# Editing a minibinder against a Thermoprotei metal-dependent transcriptional regulator

Target sequence: MVSKREEEYLEAIHILLMEKNVVRVKDLARILKVRAPTVVEFLEKLSRKGLVKYEKRELITLTDRGREIAEEIYRRHILLRDFLSEVLGVPFDQAEEDACNMEHSISDETLKRLEKLFEYIKRNPSLLKEIRCFIKSVKA

Starting binder sequence: SEAEERRAQLESHYRSLAERYKAKKAKKAAAGDDDDDEDLDNEIGDLEYKMLRARVYMKSQGIDADPILEEVEAQ

In silico complex, binder last:
Amino acid sequence: MVSKREEEYLEAIHILLMEKNVVRVKDLARILKVRAPTVVEFLEKLSRKGLVKYEKRELITLTDRGREIAEEIYRRHILLRDFLSEVLGVPFDQAEEDACNMEHSISDETLKRLEKLFEYIKRNPSLLKEIRCFIKSVKA
Amino acid sequence: SEAEERRAQLESHYRSLAERYKAKKAKKAAAGDDDDDEDLDNEIGDLEYKMLRARVYMKSQGIDADPILEEVEAQ
Repeated sequence: MVSKREEEYLEAIHILLMEKNVVRVKDLARILKVRAPTVVEFLEKLSRKGLVKYEKRELITLTDRGREIAEEIYRRHILLRDFLSEVLGVPFDQAEEDACNMEHSISDETLKRLEKLFEYIKRNPSLLKEIRCFIKSVKA
Repeated sequence: SEAEERRAQLESHYRSLAERYKAKKAKKAAAGDDDDDEDLDNEIGDLEYKMLRARVYMKSQGIDADPILEEVEAQ
């Protein structure tokens, strides 16, 4: 079982690996805003779960299983961000931030239903326009 | 088109992050490094991660973030 914090580590490792050949403890410590010993503790835990390969202190990669989890979180991010911006009209920068905060907390059940709703709305542009107009007219 | 609008959103978002990052880095340089691990370092790290996520997504959509970064850095 993978905690929300462990998901954040897997996602961060995945994103860093997509841009860099090498991911180090210091890279994770900086972007996750934690101290290096905390990063090492989580990496060892994830390694025991078969989700990361943590060799020679500073070499960090994902196993196939770890990558699958990270890719799922990435997909959740995109779905949530696009729903917030396209359906709700949340400014894109805010939608990005909100998606980051939601992607580790939303249940699979809720996300599947949200995805179906989003798909339906996208198939019906006049409905999307009507929803956007209604939301825009509502006072906060 | 919807694709052109989405591209503009992605590019605008990345530019905003890059501009904020440049400003925070300049502020840190001006302050003289005293290693107190204050909110500024956290803000810089947060912006670095957000830029990384945005660049990765933009690349997956066929959008090159490098020209935007170069423009911001040249300002």

## The site

The target was a metal-dependent transcriptional regulator from Thermoprotei, or possibly one domain of it. Its largely helical site combined nonpolar residues, including Ile15, Leu16, Met18, Ile31, Ile78 and Phe92, with many charged ones.

The 75-residue binder laid helix 1 against target Phe92. Helix 2 covered the patch around target Ile15 and paired with nearby charges.

All structures and outcomes here were computed, so each change in binding is a prediction rather than a measurement. Each candidate was made from, and compared with, the best design so far, called the template. Edits always refer to binder residues.

## Candidate 1: Arg6→Lys + Gln9→Glu

In helix 1, Arg6 formed salt bridges with target Asp82 and Glu86, close to the like charge of target Arg81. Both Arg6 and Gln9 rested against target Phe92.

The pair was predicted to boost binding and became the template. Lys6 kept the salt bridges and stayed near Arg81 but left Phe92, while Glu9 still touched that ring. Lysine may have suited this crowded patch of charges, although neither edit could be credited alone.

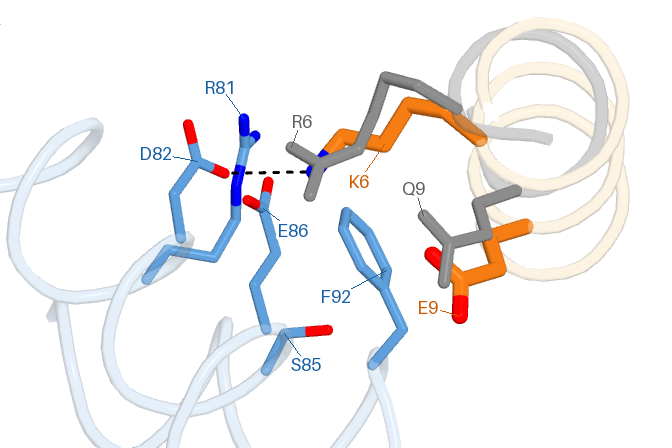
Arg6→Lys + Gln9→Glu, with old side chains in gray, new ones in orange, and target Arg81, Asp82, Ser85, Glu86 and Phe92 in blue. Each close-up shows one of several predicted models, with close polar atoms joined by dashes; the text follows the consensus of the predictions, so the two can differ.

## Candidate 2: Leu10→Tyr + Arg55→Lys

Leu10, in helix 1, lay against target Phe92, and Arg55, in helix 2, formed a salt bridge with target Glu19.

This candidate scored below the template. Tyr10 kept the Phe92 contact and hydrogen-bonded to target Arg81, Lys55 still paired with Glu19, and salt bridges appeared elsewhere. However, binder Asp46 and Glu48 lost their packing against target Lys33 and Arg30. The bulkier ring may have shifted the binder's seating.

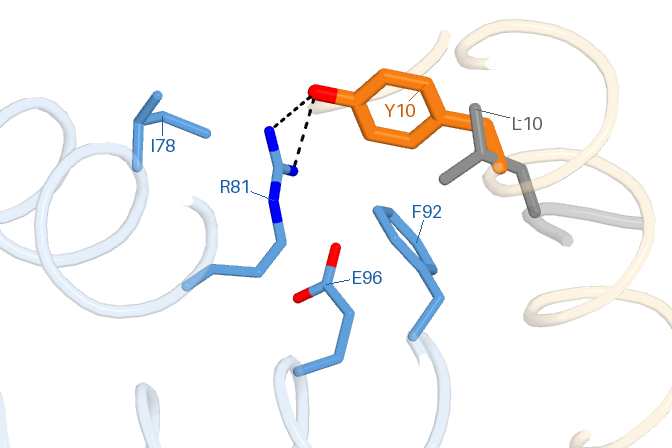
Leu10→Tyr beside target Ile78, Arg81, Phe92 and Glu96.

## Candidate 3: Leu10→Phe + Val56→Ile

Leu10 touched target Phe92, while Val56, in helix 2, nestled against target Ile15 and Met18.

The result was expected to be a far weaker binder. It could not be placed reliably on the target, leaving its contacts unknown. Both edits added bulk, so crowding was a plausible cause.

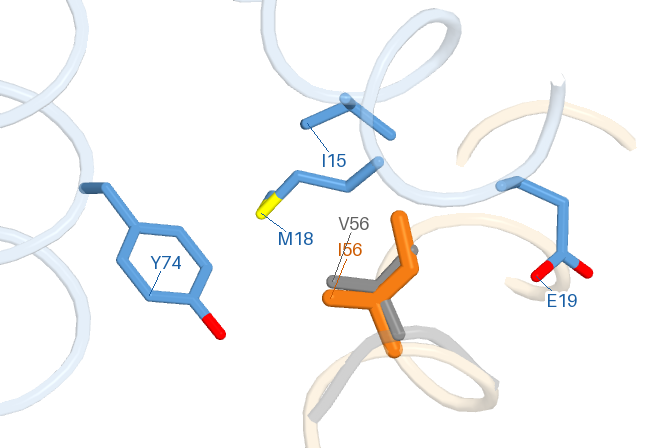
Val56→Ile with target Ile15, Met18, Glu19 and Tyr74.

## Candidate 4: Asp35→Ser

Asp35 sat in a binder loop and made no lasting contact with the target.

Predicted binding was essentially unchanged, and the template stayed. Ser35 did not engage the target either, suggesting that this loop charge mattered little.

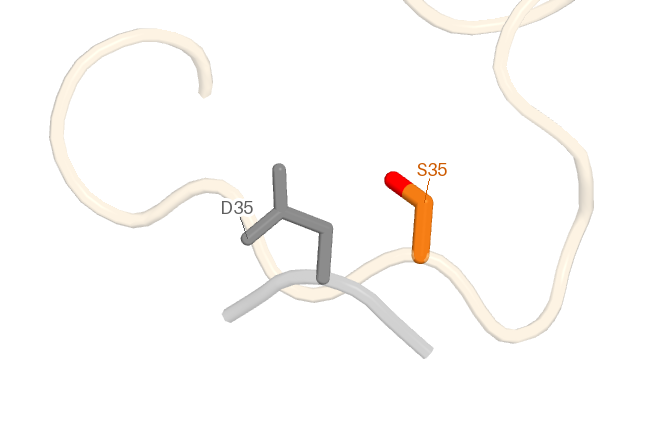
Asp35→Ser, with no target residue near enough to draw.

## Candidate 5: Arg53→Leu

From helix 2, Arg53 formed salt bridges with target Glu11 and Glu103 and leaned on target Ile15.

The edit was predicted to diminish binding. Leu53 preserved the Ile15 contact but lost the salt bridges. Nonpolar packing apparently could not replace a long, positive side chain reaching toward the glutamates.

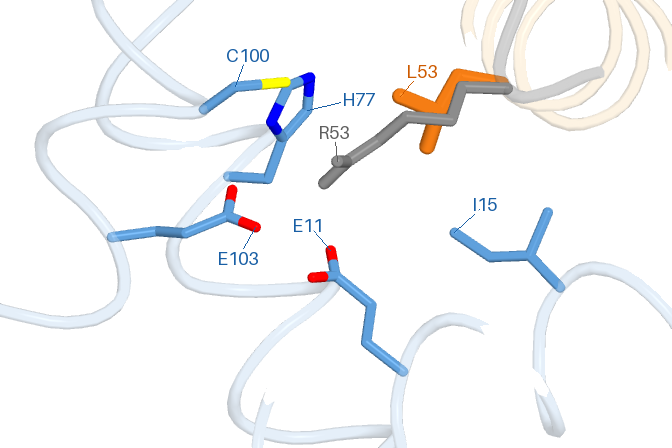
Arg53→Leu among target Glu11, Ile15, His77, Cys100 and Glu103.

## Candidate 6: Ser16→Tyr + Tyr57→Thr

Ser16, in helix 1, only grazed target Asp93. Tyr57, in helix 2, lay against target Ile78 and Arg81 and hydrogen-bonded to the latter.

The candidate scored about level with the template and was not kept. Tyr16 remained marginal, and Thr57 held the hydrogen bond without the ring's packing. Contacts shifted elsewhere, and gains such as binder Val56 meeting target Tyr74 may have offset the losses.

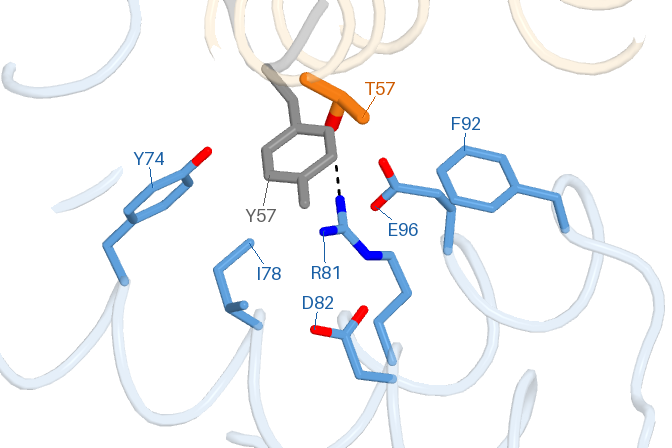
Tyr57→Thr near target residues including Tyr74, Ile78 and Arg81.

## Candidate 7: Val56→Ala

Val56 placed its compact, branched side chain against target Ile15 and Met18.

With alanine there, the design scored far below the template. No dependable bound arrangement emerged. Since the edit stood alone, it suggested that valine's methyl groups filled a nonpolar space important for seating helix 2.

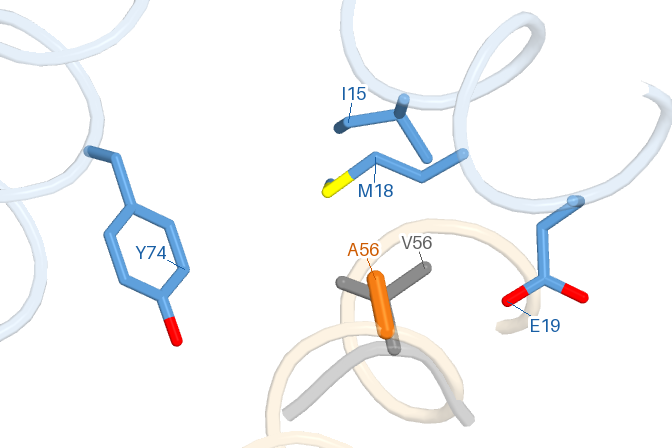
Val56→Ala beside target Ile15, Met18, Glu19 and Tyr74.

## Candidate 8: Arg20→Gln + Ala65→Ser

Neither Arg20, in helix 1, nor Ala65, in helix 3, touched the target consistently.

This design was predicted to bind more tightly, and both edits were carried forward. Gln20 and Ser65 also lacked stable target partners, so the contacts did not explain the gain.

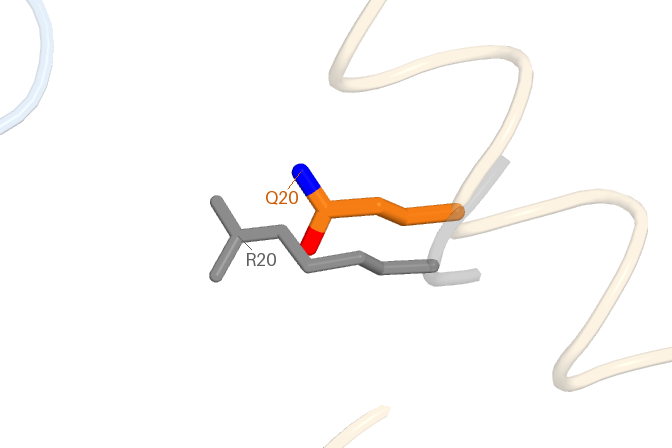
Arg20→Gln, with no target residue within drawing range.

## Candidate 9: Lys6→Arg + Leu69→Arg

Lys6 paired with target Asp82 and Glu86, while Leu69, in helix 3, had no regular target contact.

Expected binding was about the same, so the template was retained. Arg6 kept the salt bridges, hydrogen-bonded to target Ser85 and pressed against target Glu86 and Phe92. Arg69 found no steady partner. Either positive residue seemed acceptable at position 6, and arginine's extra contacts brought no evident benefit.

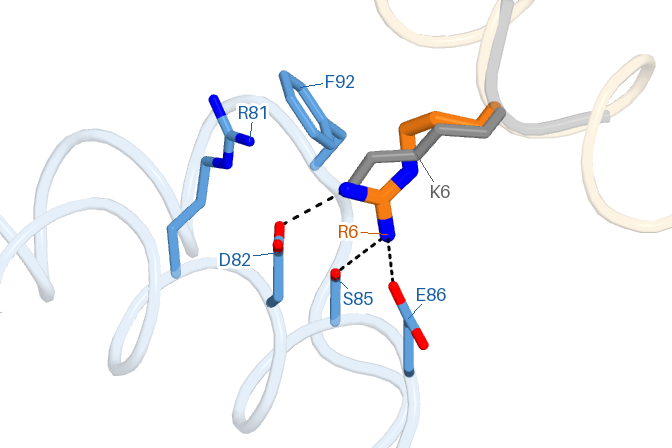
Lys6→Arg with target Arg81, Asp82, Ser85, Glu86 and Phe92.

## Candidate 10: Leu52→Ala + Tyr57→Phe

On helix 2, Leu52 covered target Ile15, Leu16 and Glu19. Tyr57 met target Ile78 and Arg81, with a hydrogen bond to the arginine.

Together the edits were predicted to diminish binding greatly. Ala52 reached only Glu19. Phe57 lost the hydrogen bond but kept its packing and added target Tyr74. Uncovering Ile15 and Leu16 was a likely cost, though the two edits were not separated.

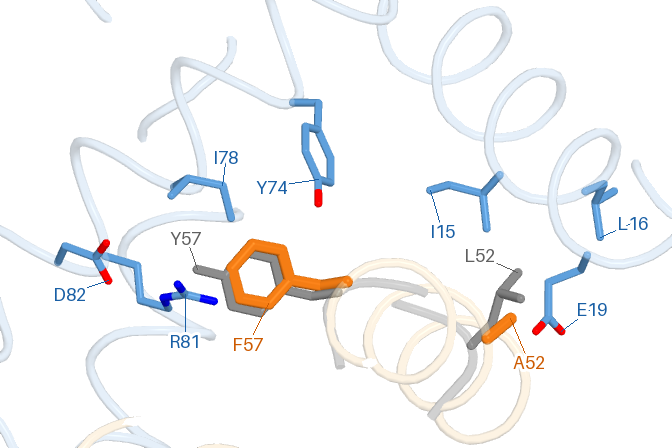
Leu52→Ala + Tyr57→Phe with target residues including Ile15, Leu16, Glu19, Tyr74, Ile78 and Arg81.

## Candidate 11: Gly45→Pro

Gly45, in helix 2, merely brushed target Arg30 and Ile31.

The proline version scored above the template and replaced it. Pro45 settled against target Arg30 and Lys33, while binder Glu48 lost its packing against Arg30. Proline often disrupts helices, but here its ring probably offered a nonpolar surface to the carbon stems of those long target side chains.

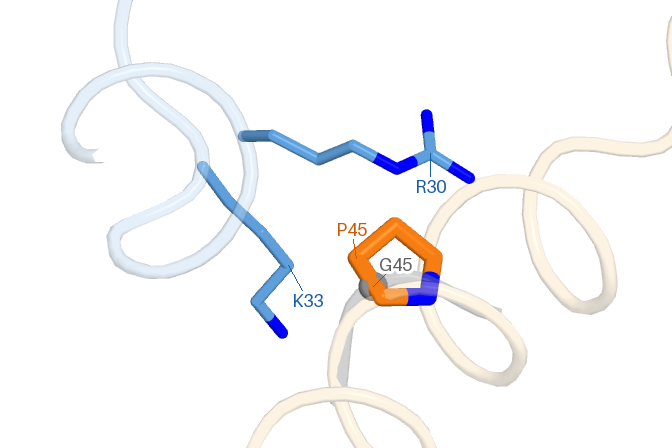
Gly45→Pro next to target Arg30 and Lys33.

## Candidate 12: Lys6→Ala + Arg53→Asn

Lys6 formed salt bridges with target Asp82 and Glu86. Arg53 did the same with target Glu11 and Glu103 and also touched target Ile15.

The candidate was predicted to bind much more weakly. Ala6 made no persistent contact, and Asn53 scarcely reached Ile15. Losing charge pairing on both helices likely explained the size of the drop.

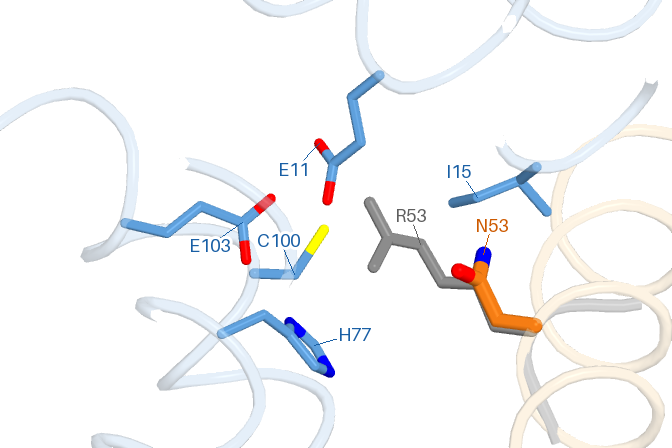
Arg53→Asn among target Glu11, Ile15, His77, Cys100 and Glu103.

## Candidate 13: Leu10→Phe

Leu10, which rested on target Phe92, was this time edited alone.

A weaker binder was expected. Phe10 still touched Phe92, so no lost contact accounted for the decline. Leucine's shape may simply have fitted better than a flat ring. The larger fall in candidate 3 hinted that Val56→Ile carried its own cost, although the template had since changed.

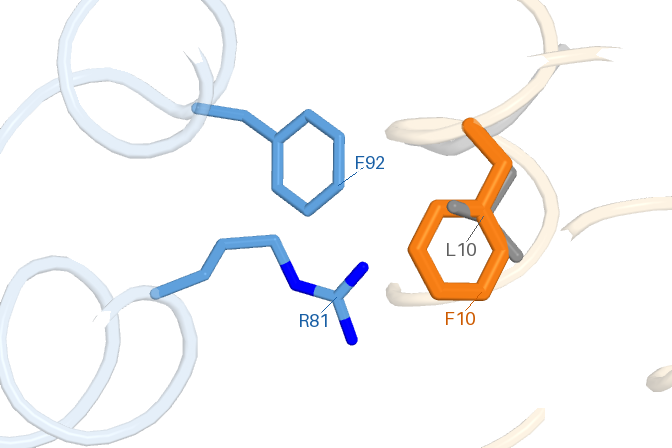
Leu10→Phe beside target Arg81 and Phe92.

## Candidate 14: Asn42→His + Leu52→Ser

In helix 2, Asn42 lay against target Lys33, and Leu52 against target Ile15, Leu16 and Glu19.

This pair scored far below the template. His42 only skimmed Lys33, and Ser52 hydrogen-bonded to Glu19 but left Ile15 and Leu16. As in candidate 10, a large loss accompanied a shorter residue 52, pointing to leucine's nonpolar reach without isolating it.

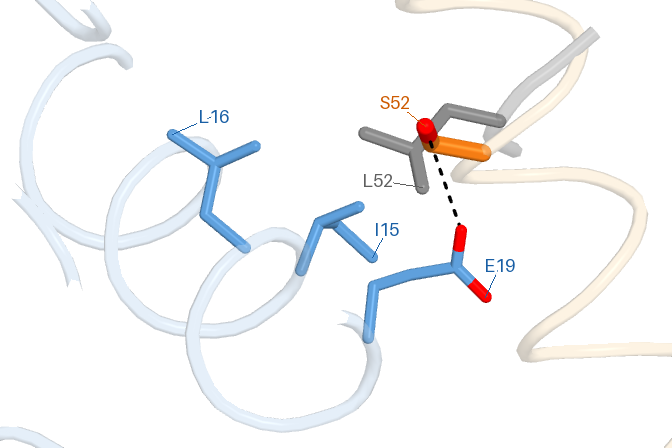
Leu52→Ser with target Ile15, Leu16 and Glu19.

## Candidate 15: Asn42→Phe + Pro45→Gly

Asn42 touched target Lys33, and Pro45 sat against target Arg30 and Lys33.

The design was predicted to bind more weakly. Phe42 maintained the Lys33 contact, whereas Gly45 made only glancing contact with target Arg30, Ile31 and Lys33. Losing proline's packing fitted the lesson of candidate 11, though Phe42 may also have contributed.

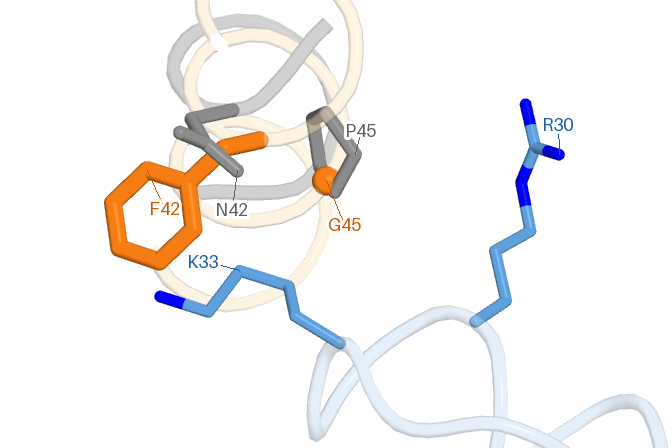
Asn42→Phe + Pro45→Gly near target Arg30 and Lys33.

## Candidate 16: Leu10→Met + Pro45→Glu

Leu10 met target Phe92, while Pro45 met target Arg30 and Lys33.

The combination was expected to be a much weaker binder. Met10 still touched Phe92, and Glu45 formed salt bridges with Arg30 and Lys33, but binder Asn42 and Asp46 lost their packing against Lys33. Glu45 may have competed with binder Asp46 and Glu48 for the same positive partners, or flexible methionine may have fitted poorly.

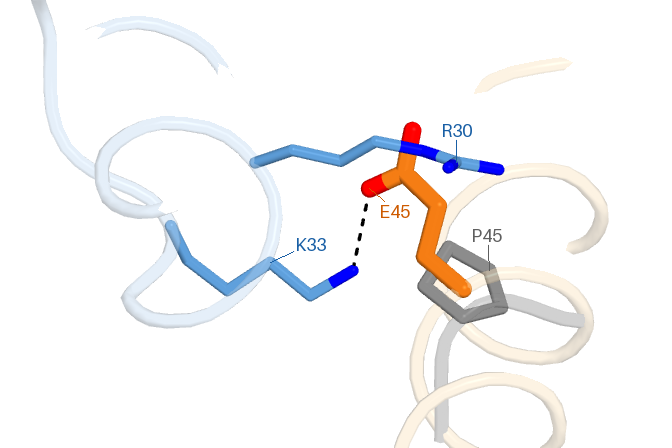
Pro45→Glu beside target Arg30 and Lys33.

## The final design

Candidate 11 was the best overall: SEAEEKRAELESHYRSLAEQYKAKKAKKAAAGDDDDDEDLDNEIPDLEYKMLRARVYMKSQGIDSDPILEEVEAQ

It carried Arg6→Lys + Gln9→Glu + Arg20→Gln + Gly45→Pro + Ala65→Ser and scored far above the starting design, with a confidently modelled interface.

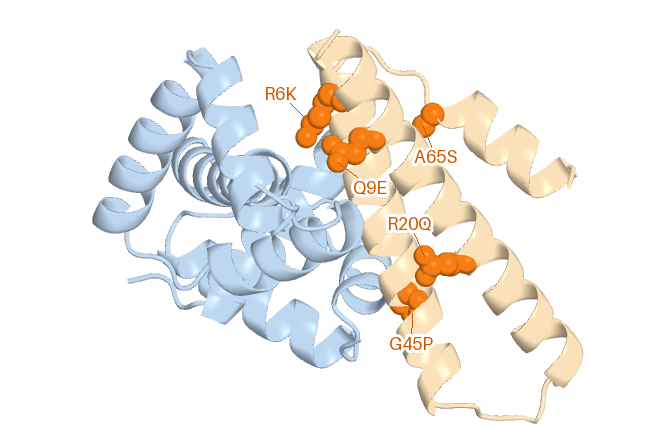
The final complex, with the target in pale blue, the binder in pale orange and side chains that differ from the start as orange spheres.

## What this target wanted from a binder

The predictions favored a closely fitted nonpolar core: binder Leu52 and Val56 over target Ile15, Leu16 and Met18, and binder Leu10 on target Phe92. Proline was preferred at binder position 45, against target Arg30 and Lys33. Binder His13 and Tyr49 also sat in the interface but were never edited, while position 57 tolerated threonine in one paired edit.

Around that core, the predictions favored complementary charges: binder Arg53 toward target Glu11 and Glu103, and lysine or arginine at position 6 toward target Asp82 and Glu86. Binder Asp46, Glu48 and Arg55 remained paired with target Lys33, Arg30 and Glu19, respectively.

They argued against shrinking Val56, removing the charge of Arg53 or putting an aromatic ring at position 10. Paired edits also cautioned against shortening Leu52, enlarging Val56 or placing glutamate at position 45. New hydrogen bonds and salt bridges did not rescue predicted binding in candidates that gave up the packing of Leu52 or Pro45.